User: The target is a uracil-DNA glycosylase-like domain-containing protein from Prevotellaceae.

Target sequence: MPTEVCEALDKYQPEYVVVWGKRLWDKMPGERWQDGEPIVVDGCSTATGAYLLNNGRRVKTMAVNHPSVGYSWDYWYRVLEKFFLH

Starting nanobody, numbered sequentially along the chain: EVQLVESGGGVVQPGGSLRLSCAASGFTISRYSTYWYRQAAGIERELIASIFFFGLTYYVKSVKGRFTISRDNSENTMYLQMNSLRAEDTGLYYCAKNDLPGDSGIVFIGRGADYWGQGTLVTVSS

A model of the two together, with the target as the first chain:
């Protein structure tokens, strides 16, 4: 799984990566990862960072939690808007 | 065989509307995150809208509030409703996906799509 994620990153060379769910986020590889500035919306912090690709590009990455009690799609739209602007 | 076929482009006046369609075959559109890109002359393709496999949508600032992305799963088709069109919206519009299924939980956005349509031309001129 970690090797498959890094291989996919090198293959697709995405501009951004969004990971759906905390469980998957916690399983993302630590290899080639660098912490970035968190995104703060309504006093809530969302971790972001980047993966270093095989050609030296850095790909901004964050997680979106599944909507549940206490979270709204409006909240995540605002987080994503800030994420894509960075 | 995976195919994406755009349609619905045309010539419209500023302030007008168009609805683009992206007919998908060879995969179930609701199982993937899919994207609309556009390309103006002399510029690289730019992402303009996304619909993630889990239903959340995203729009770049220049189209937010004017464009709406949607899907009709029974037709295996993605749409882009474009309202309040401006001259700067002129360009070739593509839909795209990669081979990474959405139920993996990882969504790649931007470059590196494995499949692109041929594009549908939108011209906004007075």

All structures and binding effects here are computed, not measured.

In trial 1, what's the verdict on the binder mutations T57->L and G105->F?

Advisor: Unfavourable, with weaker predicted binding. In the parent, T57 in CDR2 only grazes target Y77, while G105 in CDR3 forms a backbone hydrogen bond with target W20. A phenyl ring may crowd that pairing, but the variant has no reliable pose, and either mutation could be responsible.

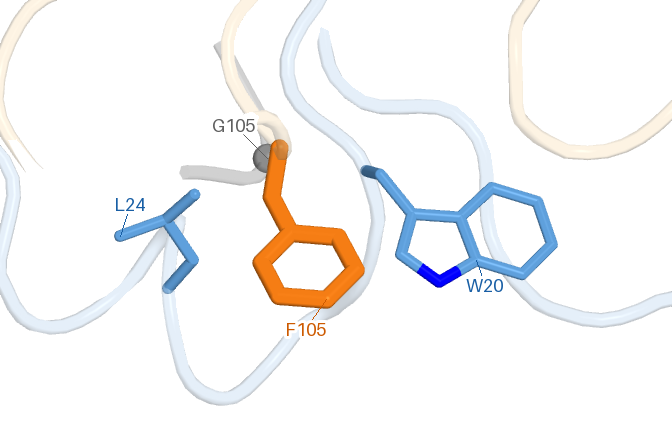
G105->F near target W20 and L24, with the old side chain gray, the new one orange and target residues blue. Throughout, dashed lines are the polar contacts of just the one model drawn; only those that persist from model to model count as bonds in the text.

User: Trial 2 combines L56->W, F108->V and R111->F. Would I regret ordering it, binding-wise?

Advisor: Probably; predicted binding gets worse. The parent's L56 rests on target helix residues W73, Y77 and L80, its F108 on target A8, L9, Y12, P14 and V17, and its R111 on target Q13 and E15. With three patches altered and no dependable model of the complex, the cause stays open.

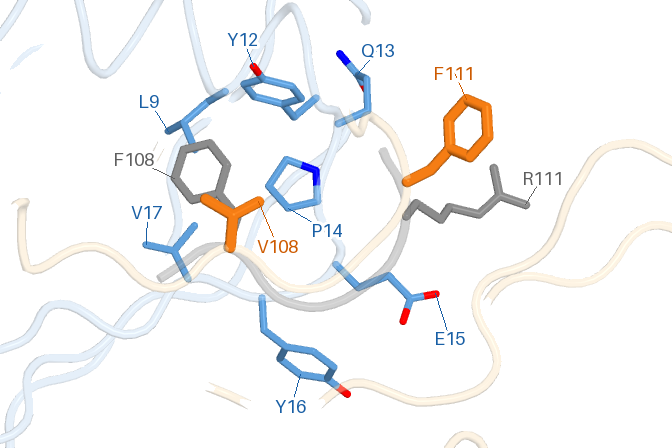
F108->V and R111->F with target L9, Y12, Q13, P14 and E15.

User: How does binding shift, if at all, with F54->V, I106->Q and I109->V in trial 3?

Advisor: It shifts sharply downward in the prediction. In the parent, F54 contacts target W20 and W73, I106 contacts target L24 and M28, and I109 contacts target Y16 and F84. Shrinking two hydrophobic side chains and making another polar plausibly weakens this packing, though the variant cannot be placed with confidence.

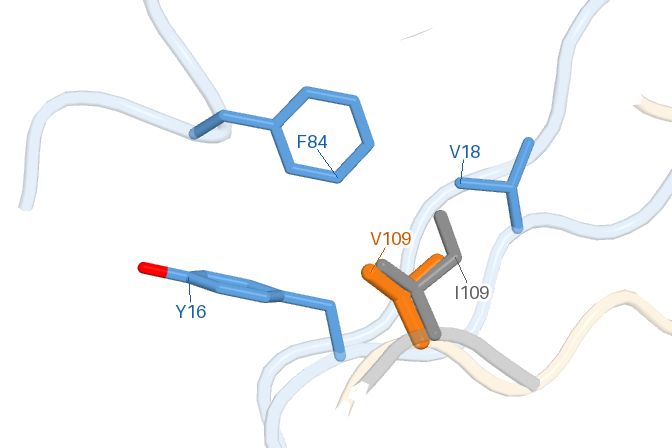
I109->V with target Y16, V18 and F84.

User: Is binding preserved, improved or reduced following F54->M alone in trial 4?

Advisor: Reduced, as modelled. Binder F54 in CDR2 touches both target W20 and W73, whereas methionine keeps only W20. A flat, rigid ring seems to span these two tryptophans better than a flexible chain does.

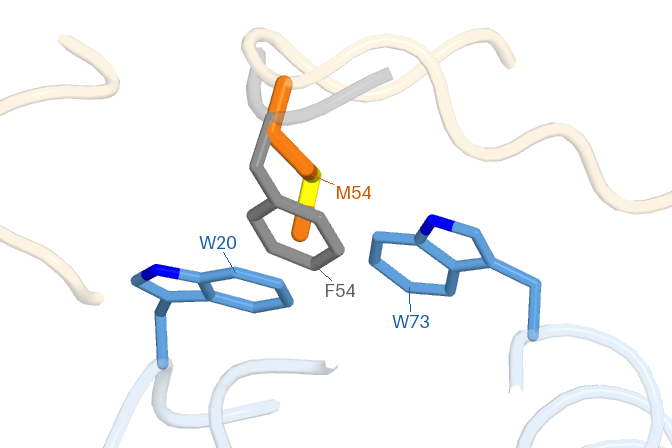
F54->M with target W20 and W73.

User: What's the verdict on F108->M in trial 5?

Advisor: Neutral. Predicted binding is about the same, so the parent stays. Methionine keeps the contacts with target A8, L9, Y12 and P14 and loses only V17, suggesting that this patch does not require an aromatic ring.

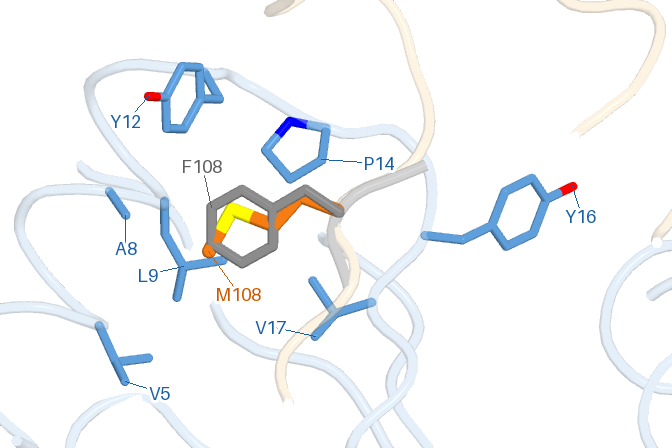
F108->M with target A8, L9, Y12, P14 and V17.

User: Is trial 6, D99->Y, something I'd regret ordering?

Advisor: No, it greatly improves predicted binding and becomes the parent. Binder D99 in CDR3 hardly reaches target Y12, but tyrosine packs against it, and a ring probably suits that aromatic neighbour better than a carboxylate. Binder N98 loses its own Y12 contact. Farther away, binder F54 gains target V18 and V64, and binder Y58 gains target Y77, so some benefit may be indirect.

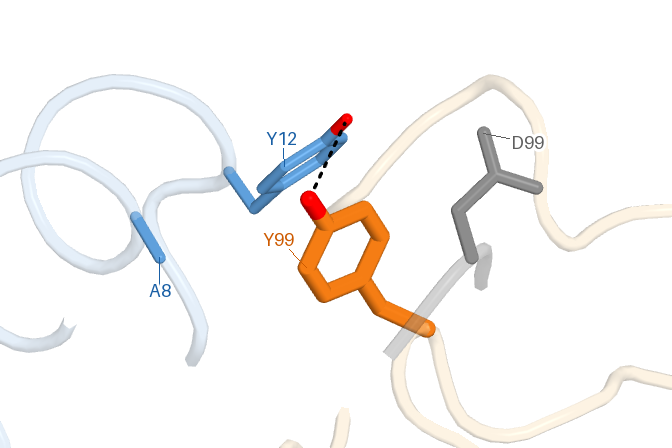
D99->Y with target A8 and Y12.

User: Can you tell me how binding shifts with F53->I and L56->D in trial 7?

Advisor: Predicted binding falls steeply. The parent's F53 lies against target W20, and its L56 against target W73 and Y77. Burying a charge on that aromatic surface could be costly, as could losing the ring at 53. No trustworthy pose emerges, and the two effects cannot be separated.

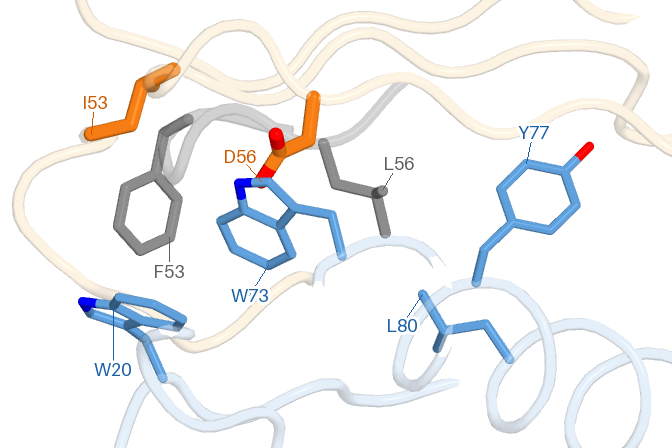
L56->D and F53->I, laid onto the parent's pose, with target W20, W73, Y77 and L80.

User: In trial 8, do I29->F and T57->I preserve, improve or reduce binding?

Advisor: They improve predicted binding, and both carry forward into the parent. Binder position 29 in CDR1 has no consistent target contact before or after, and position 57 still just brushes target Y77. The contacts don't explain this gain.

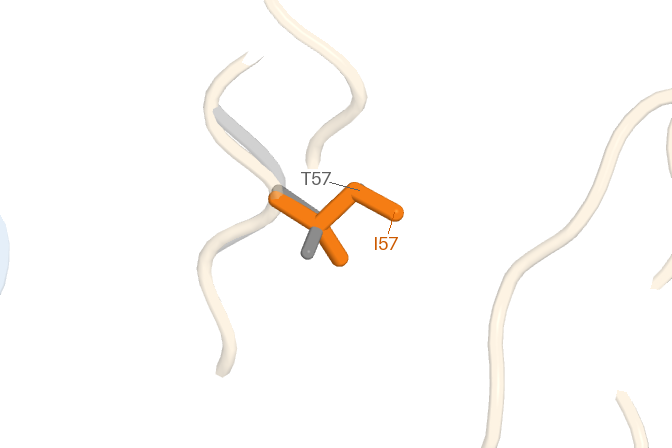
T57->I, with no target residue close enough to draw.

User: What's the verdict on trial 9, G110->Y?

Advisor: Very unfavourable, with much weaker predicted binding. Binder G110 skims target Q13, P14 and E15, and tyrosine skims only E15. Next door, binder R111 gains a salt bridge to target E15 but leaves target Q13 and R57. Glycine may permit a loop shape that a bulky residue disturbs.

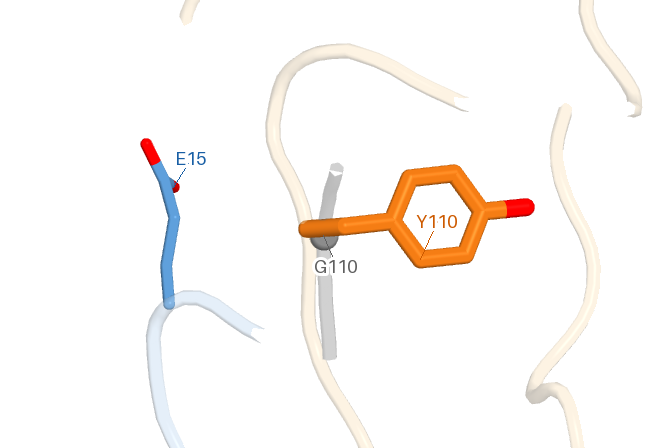
G110->Y with target E15.

User: Would I regret ordering F108->P with A113->S, trial 10?

Advisor: Not really; computed binding is essentially unchanged, and the parent stays. Of binder F108's five target partners, proline keeps only P14. Serine loses binder A113's backbone hydrogen bond to target Y12 and its packing on P14. New contacts may compensate: binder L56 meets target W76 and L80, and binder R111 hydrogen-bonds to the backbone of target P14.

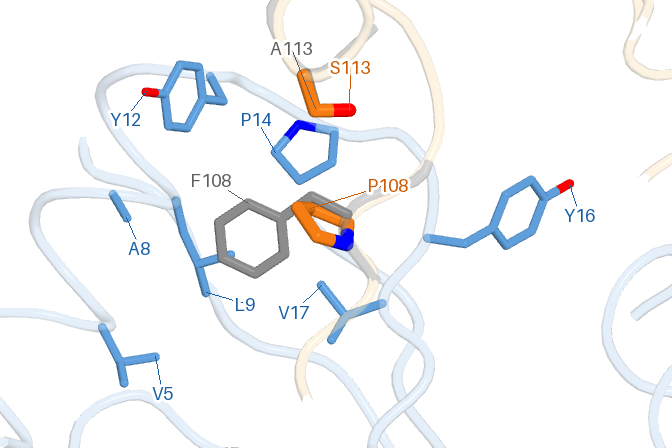
F108->P and A113->S with target A8, L9, Y12, P14 and V17.

User: Does binding shift with R31->S in trial 11?

Advisor: It doesn't shift appreciably in the prediction, and the mutation is not kept. Neither arginine nor serine at this CDR1 position holds a contact with the target, which fits the neutral result.

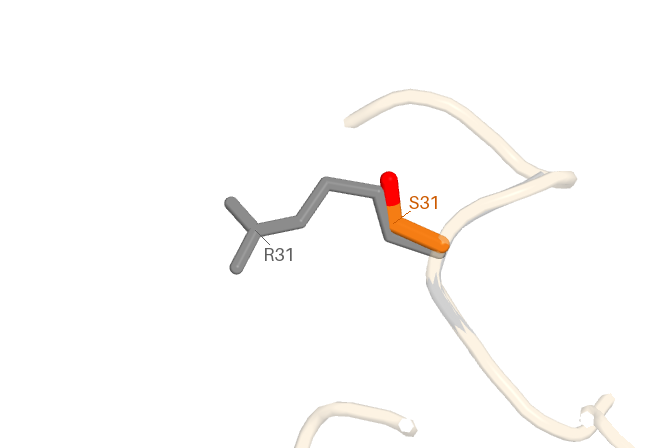
R31->S, with no target residue near enough to show.

User: Is binding preserved, improved or reduced after F54->Y and A113->H in trial 12?

Advisor: Greatly reduced, by prediction. Binder Y54 keeps target W20 and W73 but trades V18 and V64 for H66, perhaps because its hydroxyl is poorly suited to the valines. Binder H113 loses alanine's backbone bond to target Y12 and its contact with P14. Either change could account for the drop.

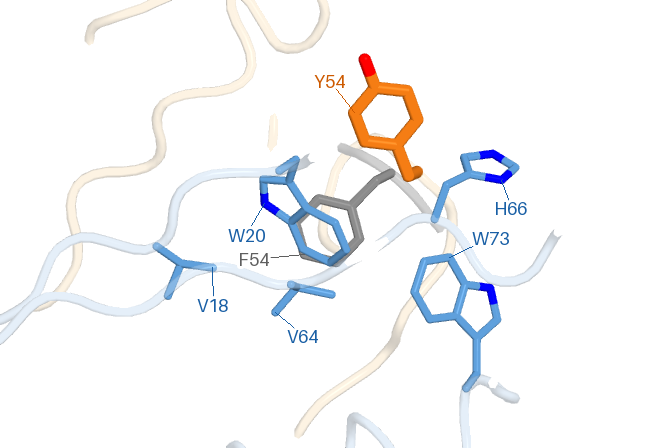
F54->Y with target V18, W20, V64, H66 and W73.

User: What's the verdict on R31->S, N98->M and I106->L in trial 13?

Advisor: Favourable: predicted binding improves, and all three join the parent. Binder I106 touches only target L24 beforehand, while leucine reaches V19, L24 and M28. Binder L100 also gains target Y12. Binder positions 31 and 98 make no lasting target contact either way, and R31->S alone is neutral. Leucine's different branching may fit the hydrophobic patch better, but its effect isn't isolated from the other mutations.

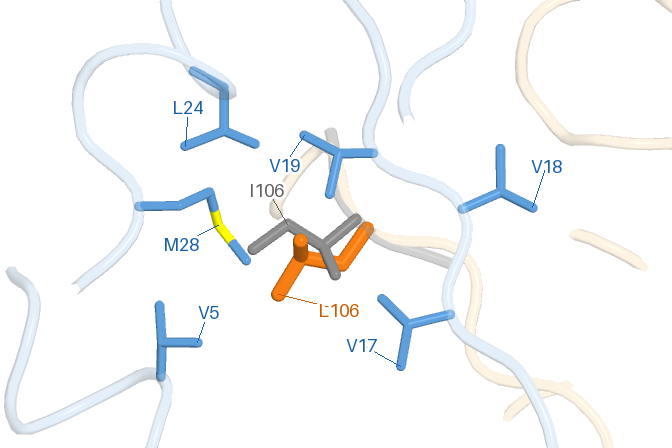
I106->L with target residues including V19, L24 and M28.

User: Is trial 14, F54->Y with I109->M, an order I'd regret?

Advisor: Probably; predicted binding gets far worse. Binder M109 retains isoleucine's backbone bonds to target E15 and Y16 and its packing against Y16 and F84. Binder Y54 again exchanges target V18 and V64 for H66, and binder L106 loses target V19 and L24. The repetition casts suspicion on tyrosine without clearing methionine.

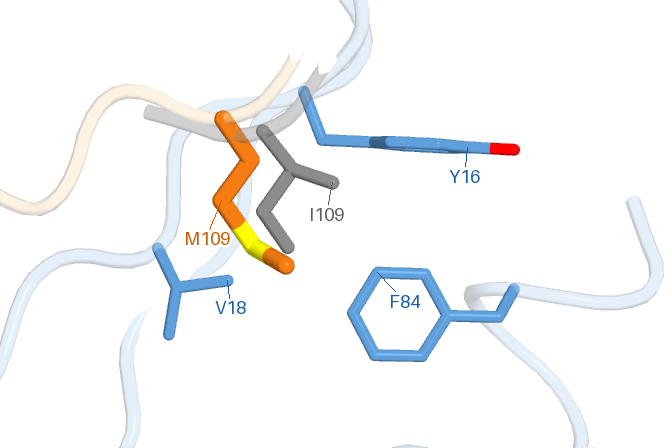
I109->M with target Y16, V18 and F84.

User: How does binding shift, if at all, with F54->D, L106->F and F108->W in trial 15?

Advisor: It is predicted to drop a long way. Aspartate puts a charge where binder F54 meets the nonpolar target V18, W20, V64 and W73. Larger rings at binder 106 and 108 might also crowd the patches around target L24 and L9. These remain guesses, since the variant's placement is uncertain.

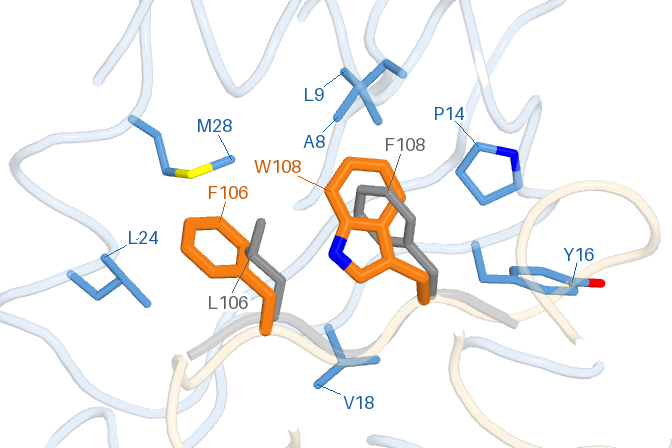
F108->W and L106->F with target A8, L9, P14, L24 and M28.

User: Trial 16 makes F54->V, Y58->W and G112->L. Is binding preserved, improved or reduced?

Advisor: Strongly reduced in the model. Binder V54 no longer reaches target V18 or V64. Binder W58 keeps target L80 and F84 but loses Y77 and E81. Binder L112 leans on target Y12 without glycine's backbone bond to it. Each site gives something up, so no single mutation takes the blame.

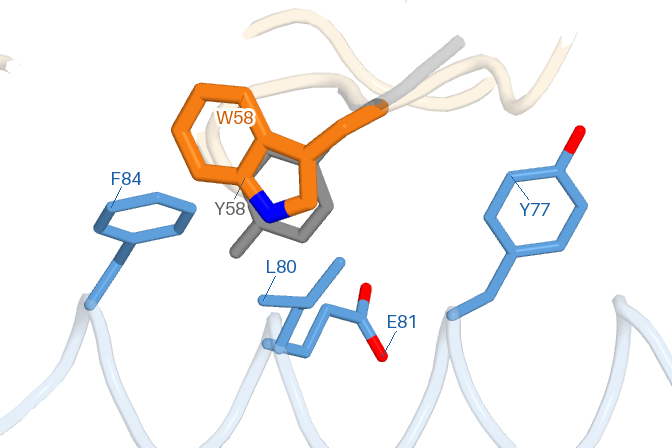
Y58->W with target Y77, L80, E81 and F84.

User: What's the verdict on S104->G and G105->D in trial 17?

Advisor: Unfavourable, with far weaker predicted binding. Binder position 104 loses a glancing contact with target L24, while binder D105 keeps the backbone bond to target W20 and adds packing there. Elsewhere, binder L100 and A113 lose their hold on target Y12. Moving a glycine changes where a loop can bend, which may unsettle CDR3 more widely.

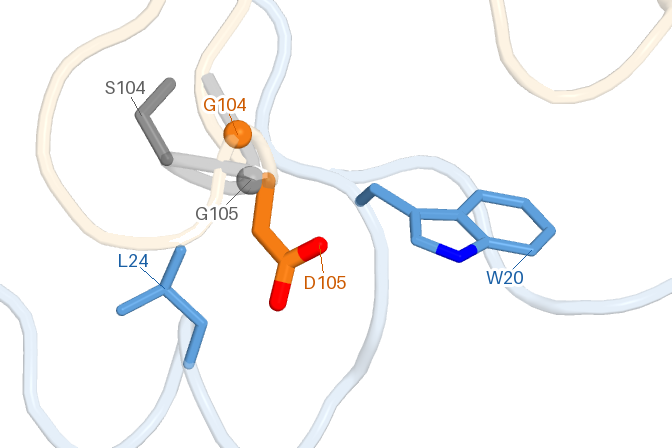
G105->D and S104->G with target W20 and L24.

User: Would I regret ordering L100->Y, trial 18?

Advisor: Probably; binding is expected to be much worse. Binder L100 rests on target Y12, whereas tyrosine contacts target A8 instead. Binder G112 loses its backbone bond to target Y12, and binder R111 its packing on target E15 and R57. The larger side chain seems to disturb how the loop sits.

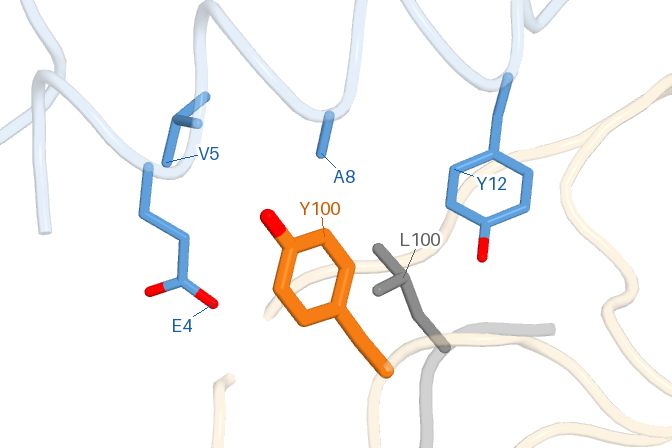
L100->Y with target E4, V5, A8 and Y12.

User: Which design comes out best overall?

Advisor: The trial 13 design, carrying I29->F, R31->S, T57->I, N98->M, D99->Y and I106->L. It is predicted to bind far better than the start, with a confidently modelled interface.

Its sequence: EVQLVESGGGVVQPGGSLRLSCAASGFTFSSYSTYWYRQAAGIERELIASIFFFGLIYYVKSVKGRFTISRDNSENTMYLQMNSLRAEDTGLYYCAKMYLPGDSGLVFIGRGADYWGQGTLVTVSS

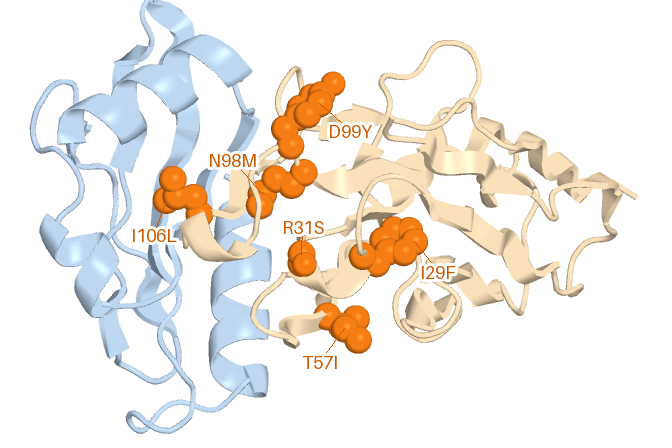
The whole final complex, with the target pale blue, the binder pale orange and side chains that differ from the start as orange spheres.

User: What does this target want from a binder?

Advisor: The predictions favour a CDR3 that pairs backbone to backbone with the target strand from E15 to W20, through binder G105, V107 and I109. Around target Y12, they favour tyrosine at binder 99, the clearest single gain, with leucine at 100 and backbone bonds from G112 and A113. Leucine at binder 106 appears to suit target V19, L24 and M28. Binder 108 is more forgiving than its many contacts suggest, accepting methionine, or proline alongside A113->S.

In CDR2, they favour phenylalanine at 54 against target V18, W20, V64 and W73, since every variant replacing it fares worse. Binder F52, F53, L56 and Y58 supply further hydrophobic and aromatic cover for target W20 and the helix from W73 to F84.

They argue against tyrosine at binder 100 or 110 and, less certainly because these come with other mutations, against aspartate at 54, 56 or 105 and bulky replacements for G105, G112 or A113.